# Side-chain changes in a minibinder against a CENP-V/GFA domain-containing protein

The starting design was a helical minibinder of 92 residues, modelled against a CENP-V/GFA domain-containing protein from Rhodobacterales.

Target sequence: MPKGSCLCGQITYTVTGPLRPVIACHCQQCRKSSGHHVAATSAARGDVEITGEVTWYASSPTARRGFCGTCGSQIFWDGPGVNLSISAGSFDGDAGLRLAGHIFCADKGDYYEISDDLPCADAEDPMLTTQVP

Starting binder sequence: NIVNNFSPEEKATGLAFLEILIPHAASDTAIKFFEELYEKLENGTLTREDAKDMLKLVRQLKKWAKEYGAGKGGEEMKKILDELEEILERVV

The two are predicted to dock like this:
């Protein structure tokens, strides 16, 4: 069962269900919240067991971003539907995850290039981000 | 352009798939995308391009289930994906 944590360790989580491949989001909110882009997987909310105190920022009418109020680690994106997005970098050790594509590429910063051959959607792409339980 | 040669059972399989998918969509845009496919299939206005999109998604989900494991609905979802792949391959 994959596990992860924030930098200081006060937030921990365990994933008990399936994860999708990692998708990198280059949107403006991901850039502002992380300082770059956010590469995330997701699982059904009921399959993510969280310990510790997550601080939530309501980033849109339908979504909130979960982070550690002590160390600042950005861990969760909690949007519509039943799935919770989890920053891939917050897992403890190897979770068997692979980057499989990019979304919101039209919003990416000019300071880097996407150099892999993976799919790169200009905006949101359900074909990359939808997960079946 | 319209593909409407589904048996009642085949149509029900596609509708069941979309009903399961909608709560797992990552955004309001994705929810609307799947709800529109549901309406088109239900009303007999699904296009060949819509069917190709559905087939691509079915194949991707089968690949991911094999690589990353199936969820709690494992056997039933696998059955739906297998059946729907066969159905969609016939009409695209």
């Amino acid at each position: 069962m994959p596990k992860g944590s924030c930098l200081c360790g006060q937030i921990t989580y365990t994933v008990t269900g399936p994860l999708r491949p990692v998708i990198a989001c280059h949107c403006q909110q991901c850039r502002k919240s992380s300082g770059h882009h956010v590469a995330a997987t997701s699982a059904a909310r009921g399959d993510v067991e969280i310990t510790g105190e997550v601080t939530w920022y309501a980033s849109s009418p339908t979504a909130r971003r979960g982070f550690c109020g002590t160390c600042g680690s950005q861990i969760f994106w909690d949007g519509p539907g039943v799935n919770l997005s989890i920053s891939a970098g917050s897992f403890d050790g190897d979770a068997g995850l692979r980057l499989a594509g990019h979304i919101f590429c039209a919003d990416k910063g000019d300071y880097y290039e996407i150099s892999d051959d993976l799919p790169c959607a200009d905006a949101e792409d359900p074909m990359l981000t939808t997960q079946v339980p | 352009n319209i593909v409407n040669n589904f048996s009642p059972e085949e149509k029900a399989t596609g509708l069941a798939f979309l009903e399961i998918l909608i709560p797992h969509a990552a955004s309001d845009t994705a929810i609307k995308f799947f709800e529109e496919l549901y309406e088109k299939l239900e009303n007999g206005t699904l296009t060949r391009e819509d069917a190709k999109d559905m087939l691509k998604l079915v194949r991707q989900l089968k690949k991911w289930a094999k690589e990353y494991g199936a969820g709690k609905g494992g056997e039933e979802m696998k059955k739906i994906l297998d059946e729907l792949e066969e159905i969609l391959e016939r009409v695209v």

The binder sat mostly on target loops, with four helices gathered around the target's C-terminal stretch, E124 to P133. Helix 1 also reached target V82 and N83, helix 2 touched target T62 and P80, and helix 3 extended to target R20 and P21.

However plausible, the structures and binding effects described here were computed, not measured. Each mutant was made from the best design so far, called the template, and compared with it.

## 1. M77I

The M77I variant was predicted to keep roughly the affinity of the template. Binder M77, in helix 4, had rested against target V132. Isoleucine is also hydrophobic, though shorter and branched, but the mutant could not be placed reliably, so its contacts were unknown. The starting design remained the template.

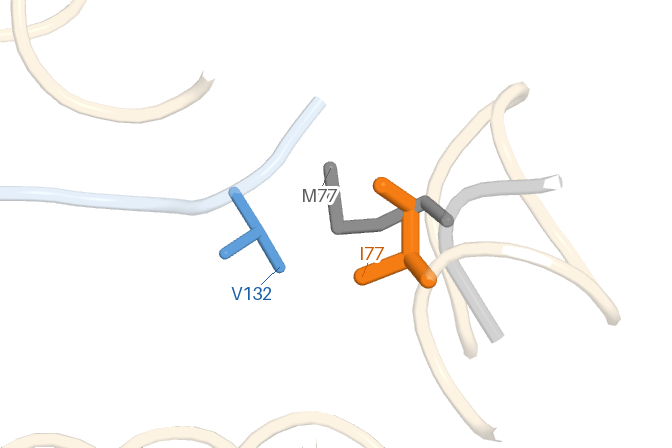
M77I beside target V132, with the old side chain in gray, the new one in orange and the target in blue. These views use one predicted model apiece and draw its polar contacts as dashes; only those that persist from model to model count as bonds in the text.

## 2. D53Y

With D53Y, the binder ranked above the template in predicted binding. Binder D53, in helix 3, had only grazed target M127. Tyrosine lay against that methionine and formed hydrogen bonds to its backbone and to target D125. The ring probably supplied a nonpolar surface for M127, while the change also removed a negative charge near an acidic target residue. D53Y was carried forward.

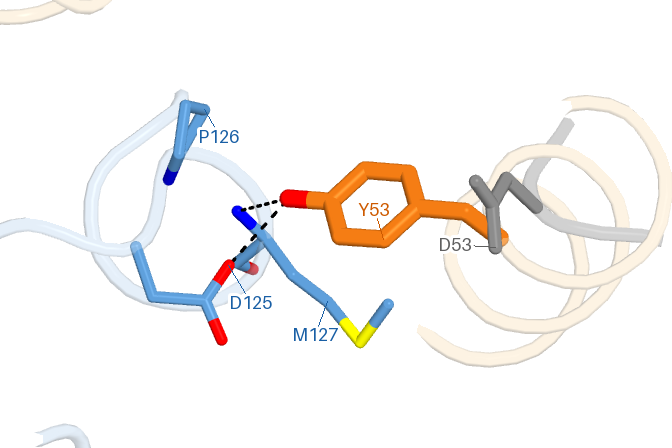
D53Y with target D125, P126 and M127.

## 3. L57M

With L57M, the modelled hold of the binder on the target was essentially unchanged. Leucine and methionine at this helix 3 position both pressed against target M127, suggesting that either hydrophobic side chain could do the job. A few contacts shifted elsewhere, with binder L21 trading target T130 for V132. The template kept L57.

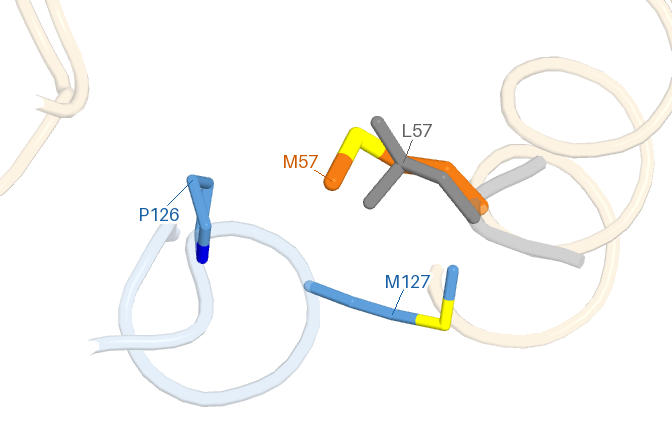
L57M with target P126 and M127.

## 4. K56R

The K56R variant was expected to bind about as well as the template. Binder K56, in helix 3, lay against target M127, and arginine did the same. Both offer a positive charge at the end of a nonpolar stalk, which may have made them interchangeable here. The change was not adopted.

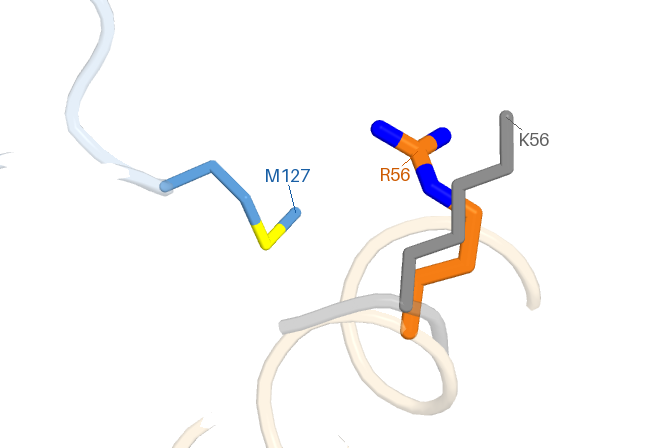
K56R beside target M127.

## 5. A26T

With A26T, the design was predicted to rank below the template as a binder. Binder A26, in the loop after helix 1, had nestled against target T129. Threonine made a hydrogen bond to it instead, while binder F33 lost contact with target P126 and binder Y53 lost its bond to target D125. The branched side chain may have fitted this turn poorly, despite its new hydrogen bond. Alanine stayed.

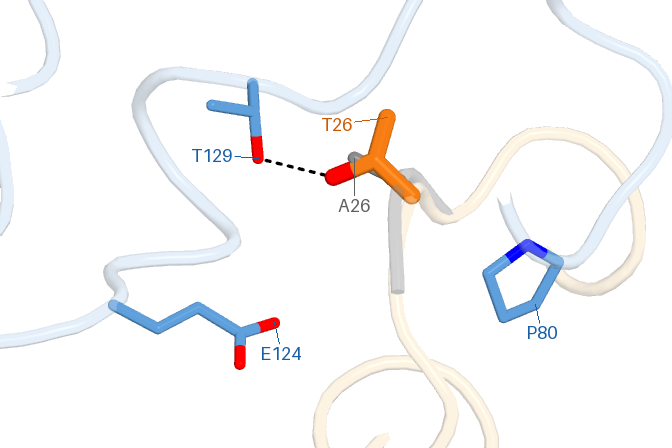
A26T with target P80, E124 and T129.

## 6. A65L

With A65L, the computed grip on the target stayed about the same. Binder A65, in helix 3, had packed against target V132, whereas the larger leucine scarcely met it. Elsewhere, binder H24 gained a hydrogen bond to target N83, while binder Y53 and G71 lost theirs to target D125 and P133, respectively. These shifts may have offset one another, and the template was left as it was.

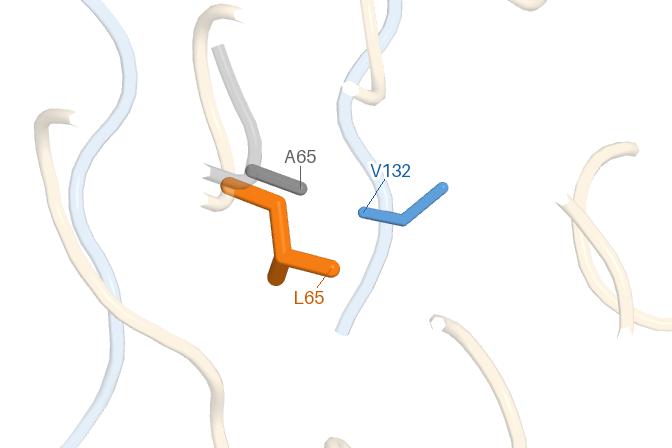
A65L beside target V132.

## 7. L57E

The L57E variant was predicted to lose a great deal of affinity. Binder L57 had supplied a hydrophobic contact for target M127, and with glutamate no trustworthy bound arrangement emerged. A charged group is costly to withdraw from water, and a methionine side chain offers little in return, which probably accounted for the loss. The change was discarded.

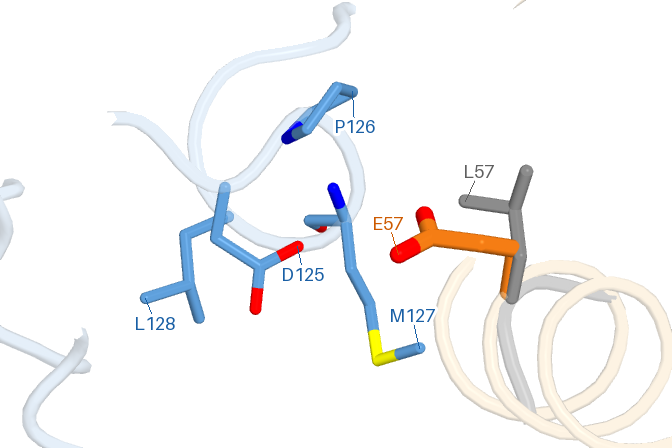
L57E laid onto the template's pose, with target D125, P126, M127 and L128.

## 8. T29Y

With T29Y, the binder moved above the template in the computed ranking. Binder T29, near the start of helix 2, had hardly reached target E124. Tyrosine lay against both E124 and P126 of the target. Aromatic rings often sit well on proline rings, so the gain plausibly came from covering surface that threonine was too short to reach. T29Y joined D53Y in the template.

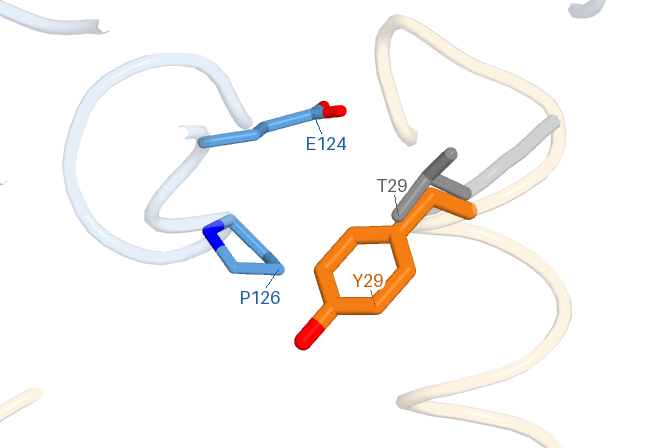
T29Y with target E124 and P126.

## 9. L57K

With L57K, the predicted hold on the target loosened sharply. Lysine replaced the leucine that had met target M127, and the resulting complex was too uncertain for its contacts to be read. Since glutamate had fared similarly, the likely problem was charge of either sign in a hydrophobic contact. L57 was retained.

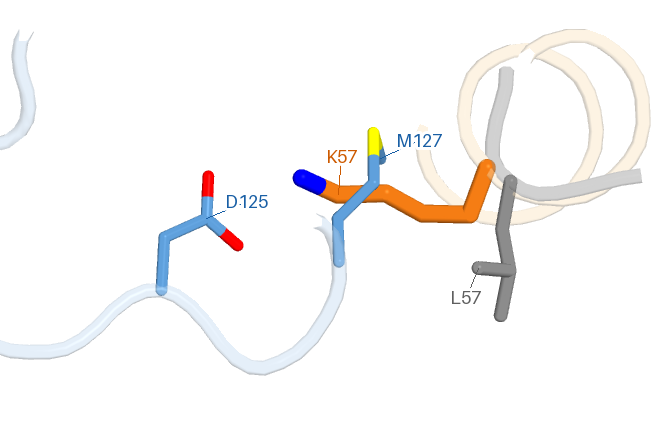
L57K laid onto the template's pose, with target D125 and M127.

## 10. Y53E

The Y53E variant was expected to bind far more weakly than the template. Binder Y53 had covered target M127 and made hydrogen bonds to its backbone and to target D125. Glutamate lost both bonds and only brushed M127, and binder K56 and Q60 also stopped packing against that residue. Losing the ring and returning an acid to the vicinity of target D125 probably both mattered. Tyrosine stayed.

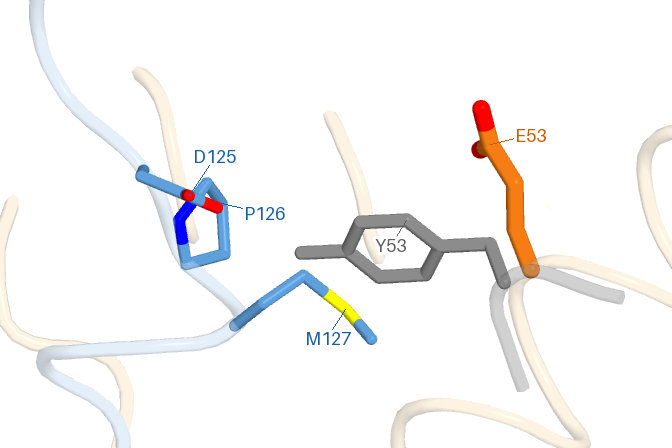
Y53E with target D125, P126 and M127.

## 11. K56R

With K56R, now made on the template containing Y29, the binder was predicted to rank alongside that template. Arginine again preserved lysine's contact with target M127, and nothing shifted elsewhere. Its larger charged group appeared to add nothing in either background, so K56 remained.

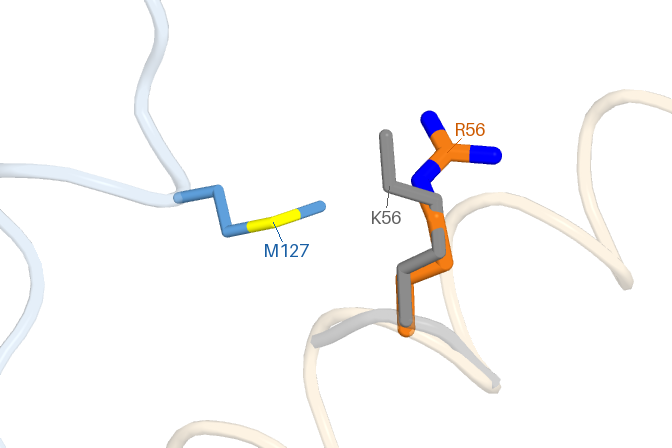
K56R next to target M127.

## 12. P23Q

With P23Q, the modelled hold on the target loosened. Binder P23, in helix 1, shared a backbone-to-backbone hydrogen bond with target V82, and glutamine preserved it. The differences lay elsewhere: among other shifts, binder L21 and A26 lost contact with target T130 and T129, respectively, while binder I20 and M77 picked up target V132. Proline's rigidity may have helped shape the end of the helix, but the local contacts did not explain the result. P23 was kept.

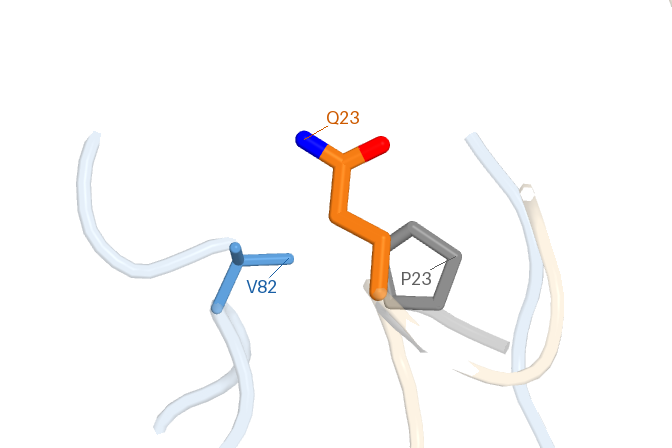
P23Q beside target V82.

## 13. F34N

The F34N variant was predicted to suffer a large loss of affinity. Binder F34, in helix 2, had spanned target P126 and T130. No dependable placement was found for the mutant, but a small, polar asparagine seemed unlikely to replace the broad nonpolar face of phenylalanine. The template kept F34.

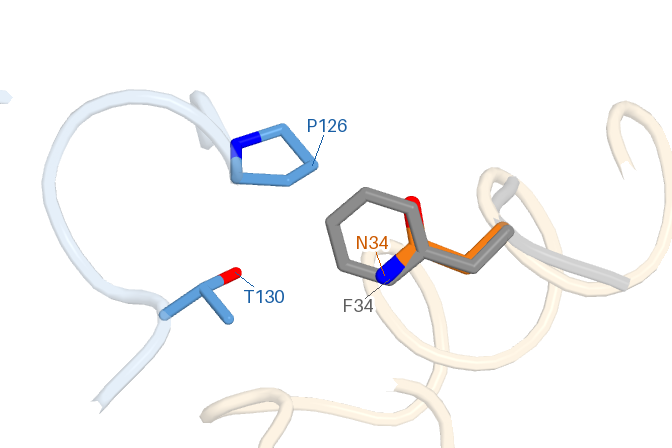
F34N with target P126 and T130.

## 14. Y68Q

With Y68Q, the binder fell below the template in predicted binding. Binder Y68, late in helix 3, had leaned on target P21. Glutamine gave up that contact and formed a hydrogen bond to the backbone of target L19. In this template, the new bond apparently did not repay the lost packing, and the change was dropped.

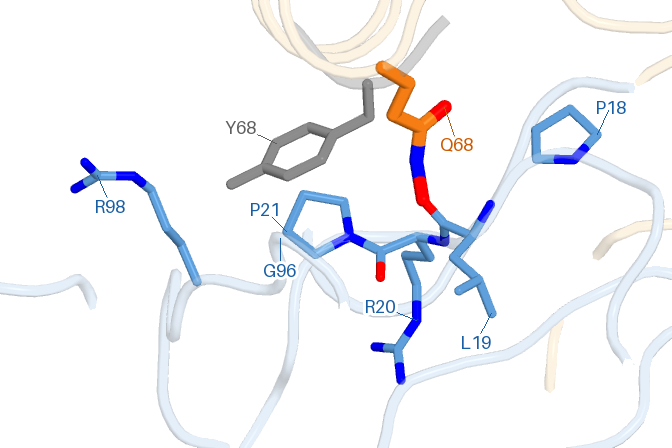
Y68Q with target P18, L19, R20, P21, G96 and R98.

## 15. L61Q

With L61Q, the computed hold of the binder on the target tightened. Binder L61, in helix 3, had simply rested on target V132. Glutamine kept that contact, added one with target Q131, and made hydrogen bonds to the backbone of target T130 and V132. Among shifts elsewhere, binder W64 also reached target Q131.

A loop often leaves backbone groups without partners, and glutamine's amide probably helped by pairing with them, as leucine could not. L61Q was carried forward with T29Y and D53Y.

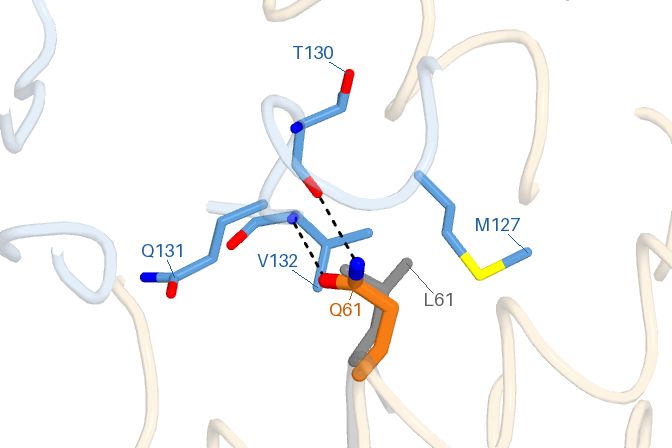
L61Q with target M127, T130, Q131 and V132.

## 16. M77R

The M77R variant was expected to lose affinity for the target. Arginine kept methionine's contact with target V132 and added a hydrogen bond to the backbone of target P133, so the contacts alone did not explain the decline. One possibility was the cost of bringing a charge into largely nonpolar surroundings. M77 stayed.

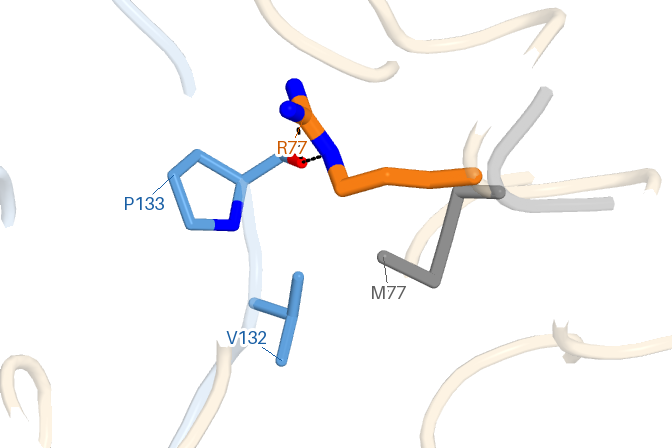
M77R with target V132 and P133.

## 17. Y68D

With Y68D, the binder ranked about level with the template in predicted binding. In this template, binder Y68 touched target P21 and R98 and made a hydrogen bond to the backbone of R98. Aspartate lost all of these and only skimmed target Q131. The contacts did not explain why this was tolerated when glutamine had not been, although the two mutants came from different templates. The change was not adopted.

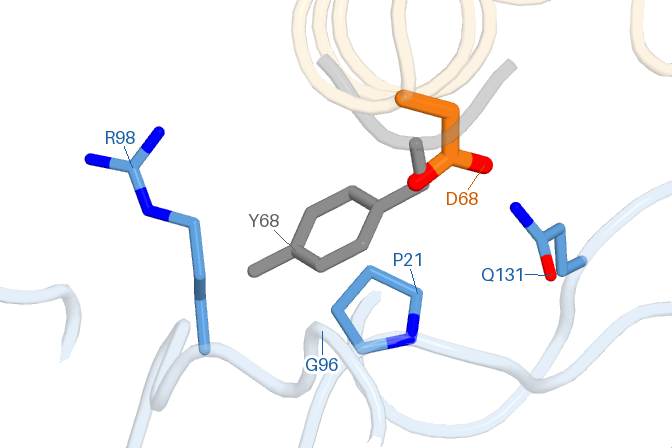
Y68D with target P21, G96, R98 and Q131.

## 18. H24M

With H24M, the modelled grip on the target was much the same. Binder H24, in helix 1, had sat against target V82, N83 and P133, with a hydrogen bond to N83. Methionine retained only the contacts with V82 and P133. Filling the space between those nonpolar target residues may have been sufficient. The template kept H24.

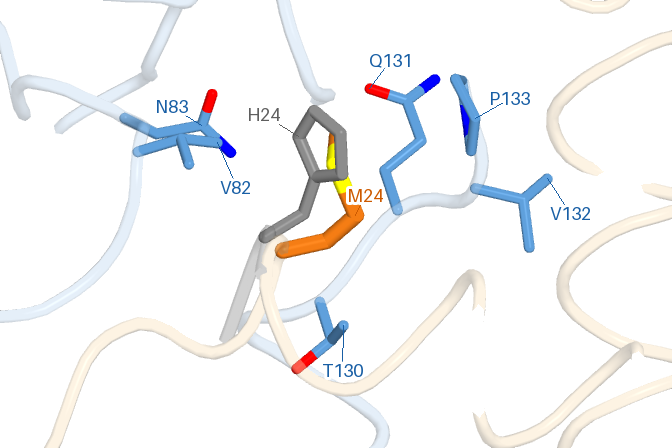
H24M with target V82, N83 and T130 to P133.

## 19. L57D

The L57D variant was predicted to lose affinity. Aspartate still touched target M127, but binder Q60 stopped packing against that residue and binder W64 lost contact with target R20. The result again suggested that charge suited this position poorly. The drop was smaller than with glutamate or lysine, though those had been made on earlier templates. Leucine was retained.

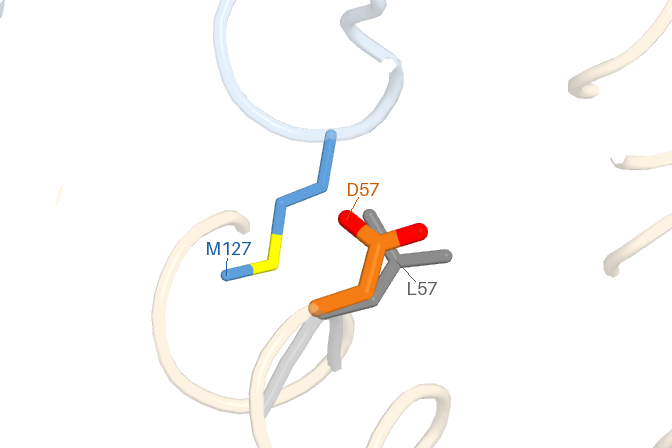
L57D beside target M127.

## The resulting design

The best design overall was T29Y/D53Y/L61Q. It ranked far above the starting design in predicted binding, and its interface was modelled with confidence.

Final binder sequence: NIVNNFSPEEKATGLAFLEILIPHAASDYAIKFFEELYEKLENGTLTREDAKYMLKLVRQQKKWAKEYGAGKGGEEMKKILDELEEILERVV

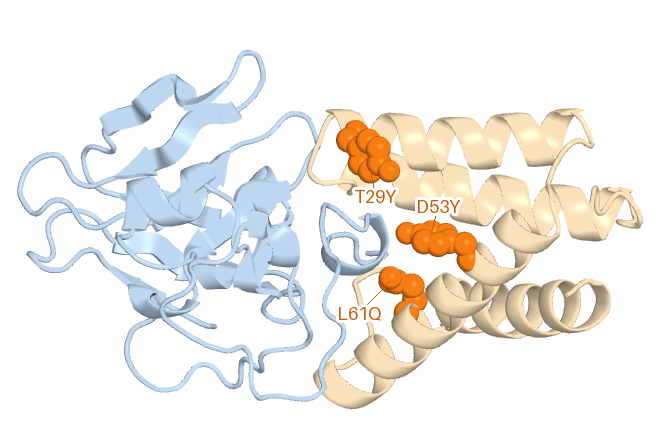
The whole final complex, with the target in pale blue, the binder in pale orange and the side chains that differ from the start as orange spheres.

## What this target wants from a binder

The predictions favored a binder that covered the nonpolar side chains of the target's C-terminal stretch and made hydrogen bonds to its backbone. Around target P126, this meant aromatic rings at binder positions 29 and 34. Around target M127, it meant tyrosine at binder position 53 and a hydrophobic residue, leucine or methionine, at 57. Along target T130 to V132, it meant glutamine at binder position 61, which combined packing with hydrogen bonding.

On the binder, the predictions also preferred proline to glutamine at 23 and alanine to threonine at 26. They tolerated methionine at 24, arginine at 56, leucine at 65 and isoleucine at 77, while position 68 gave no consistent rule.

They weighed most heavily against a charge at binder position 57, an acid at 53 and the replacement of F34 by small, polar asparagine, and they also disfavored arginine at 77. A new hydrogen bond alone was no guarantee of better predicted binding: the favored changes all extended the packing against the target's C-terminal stretch.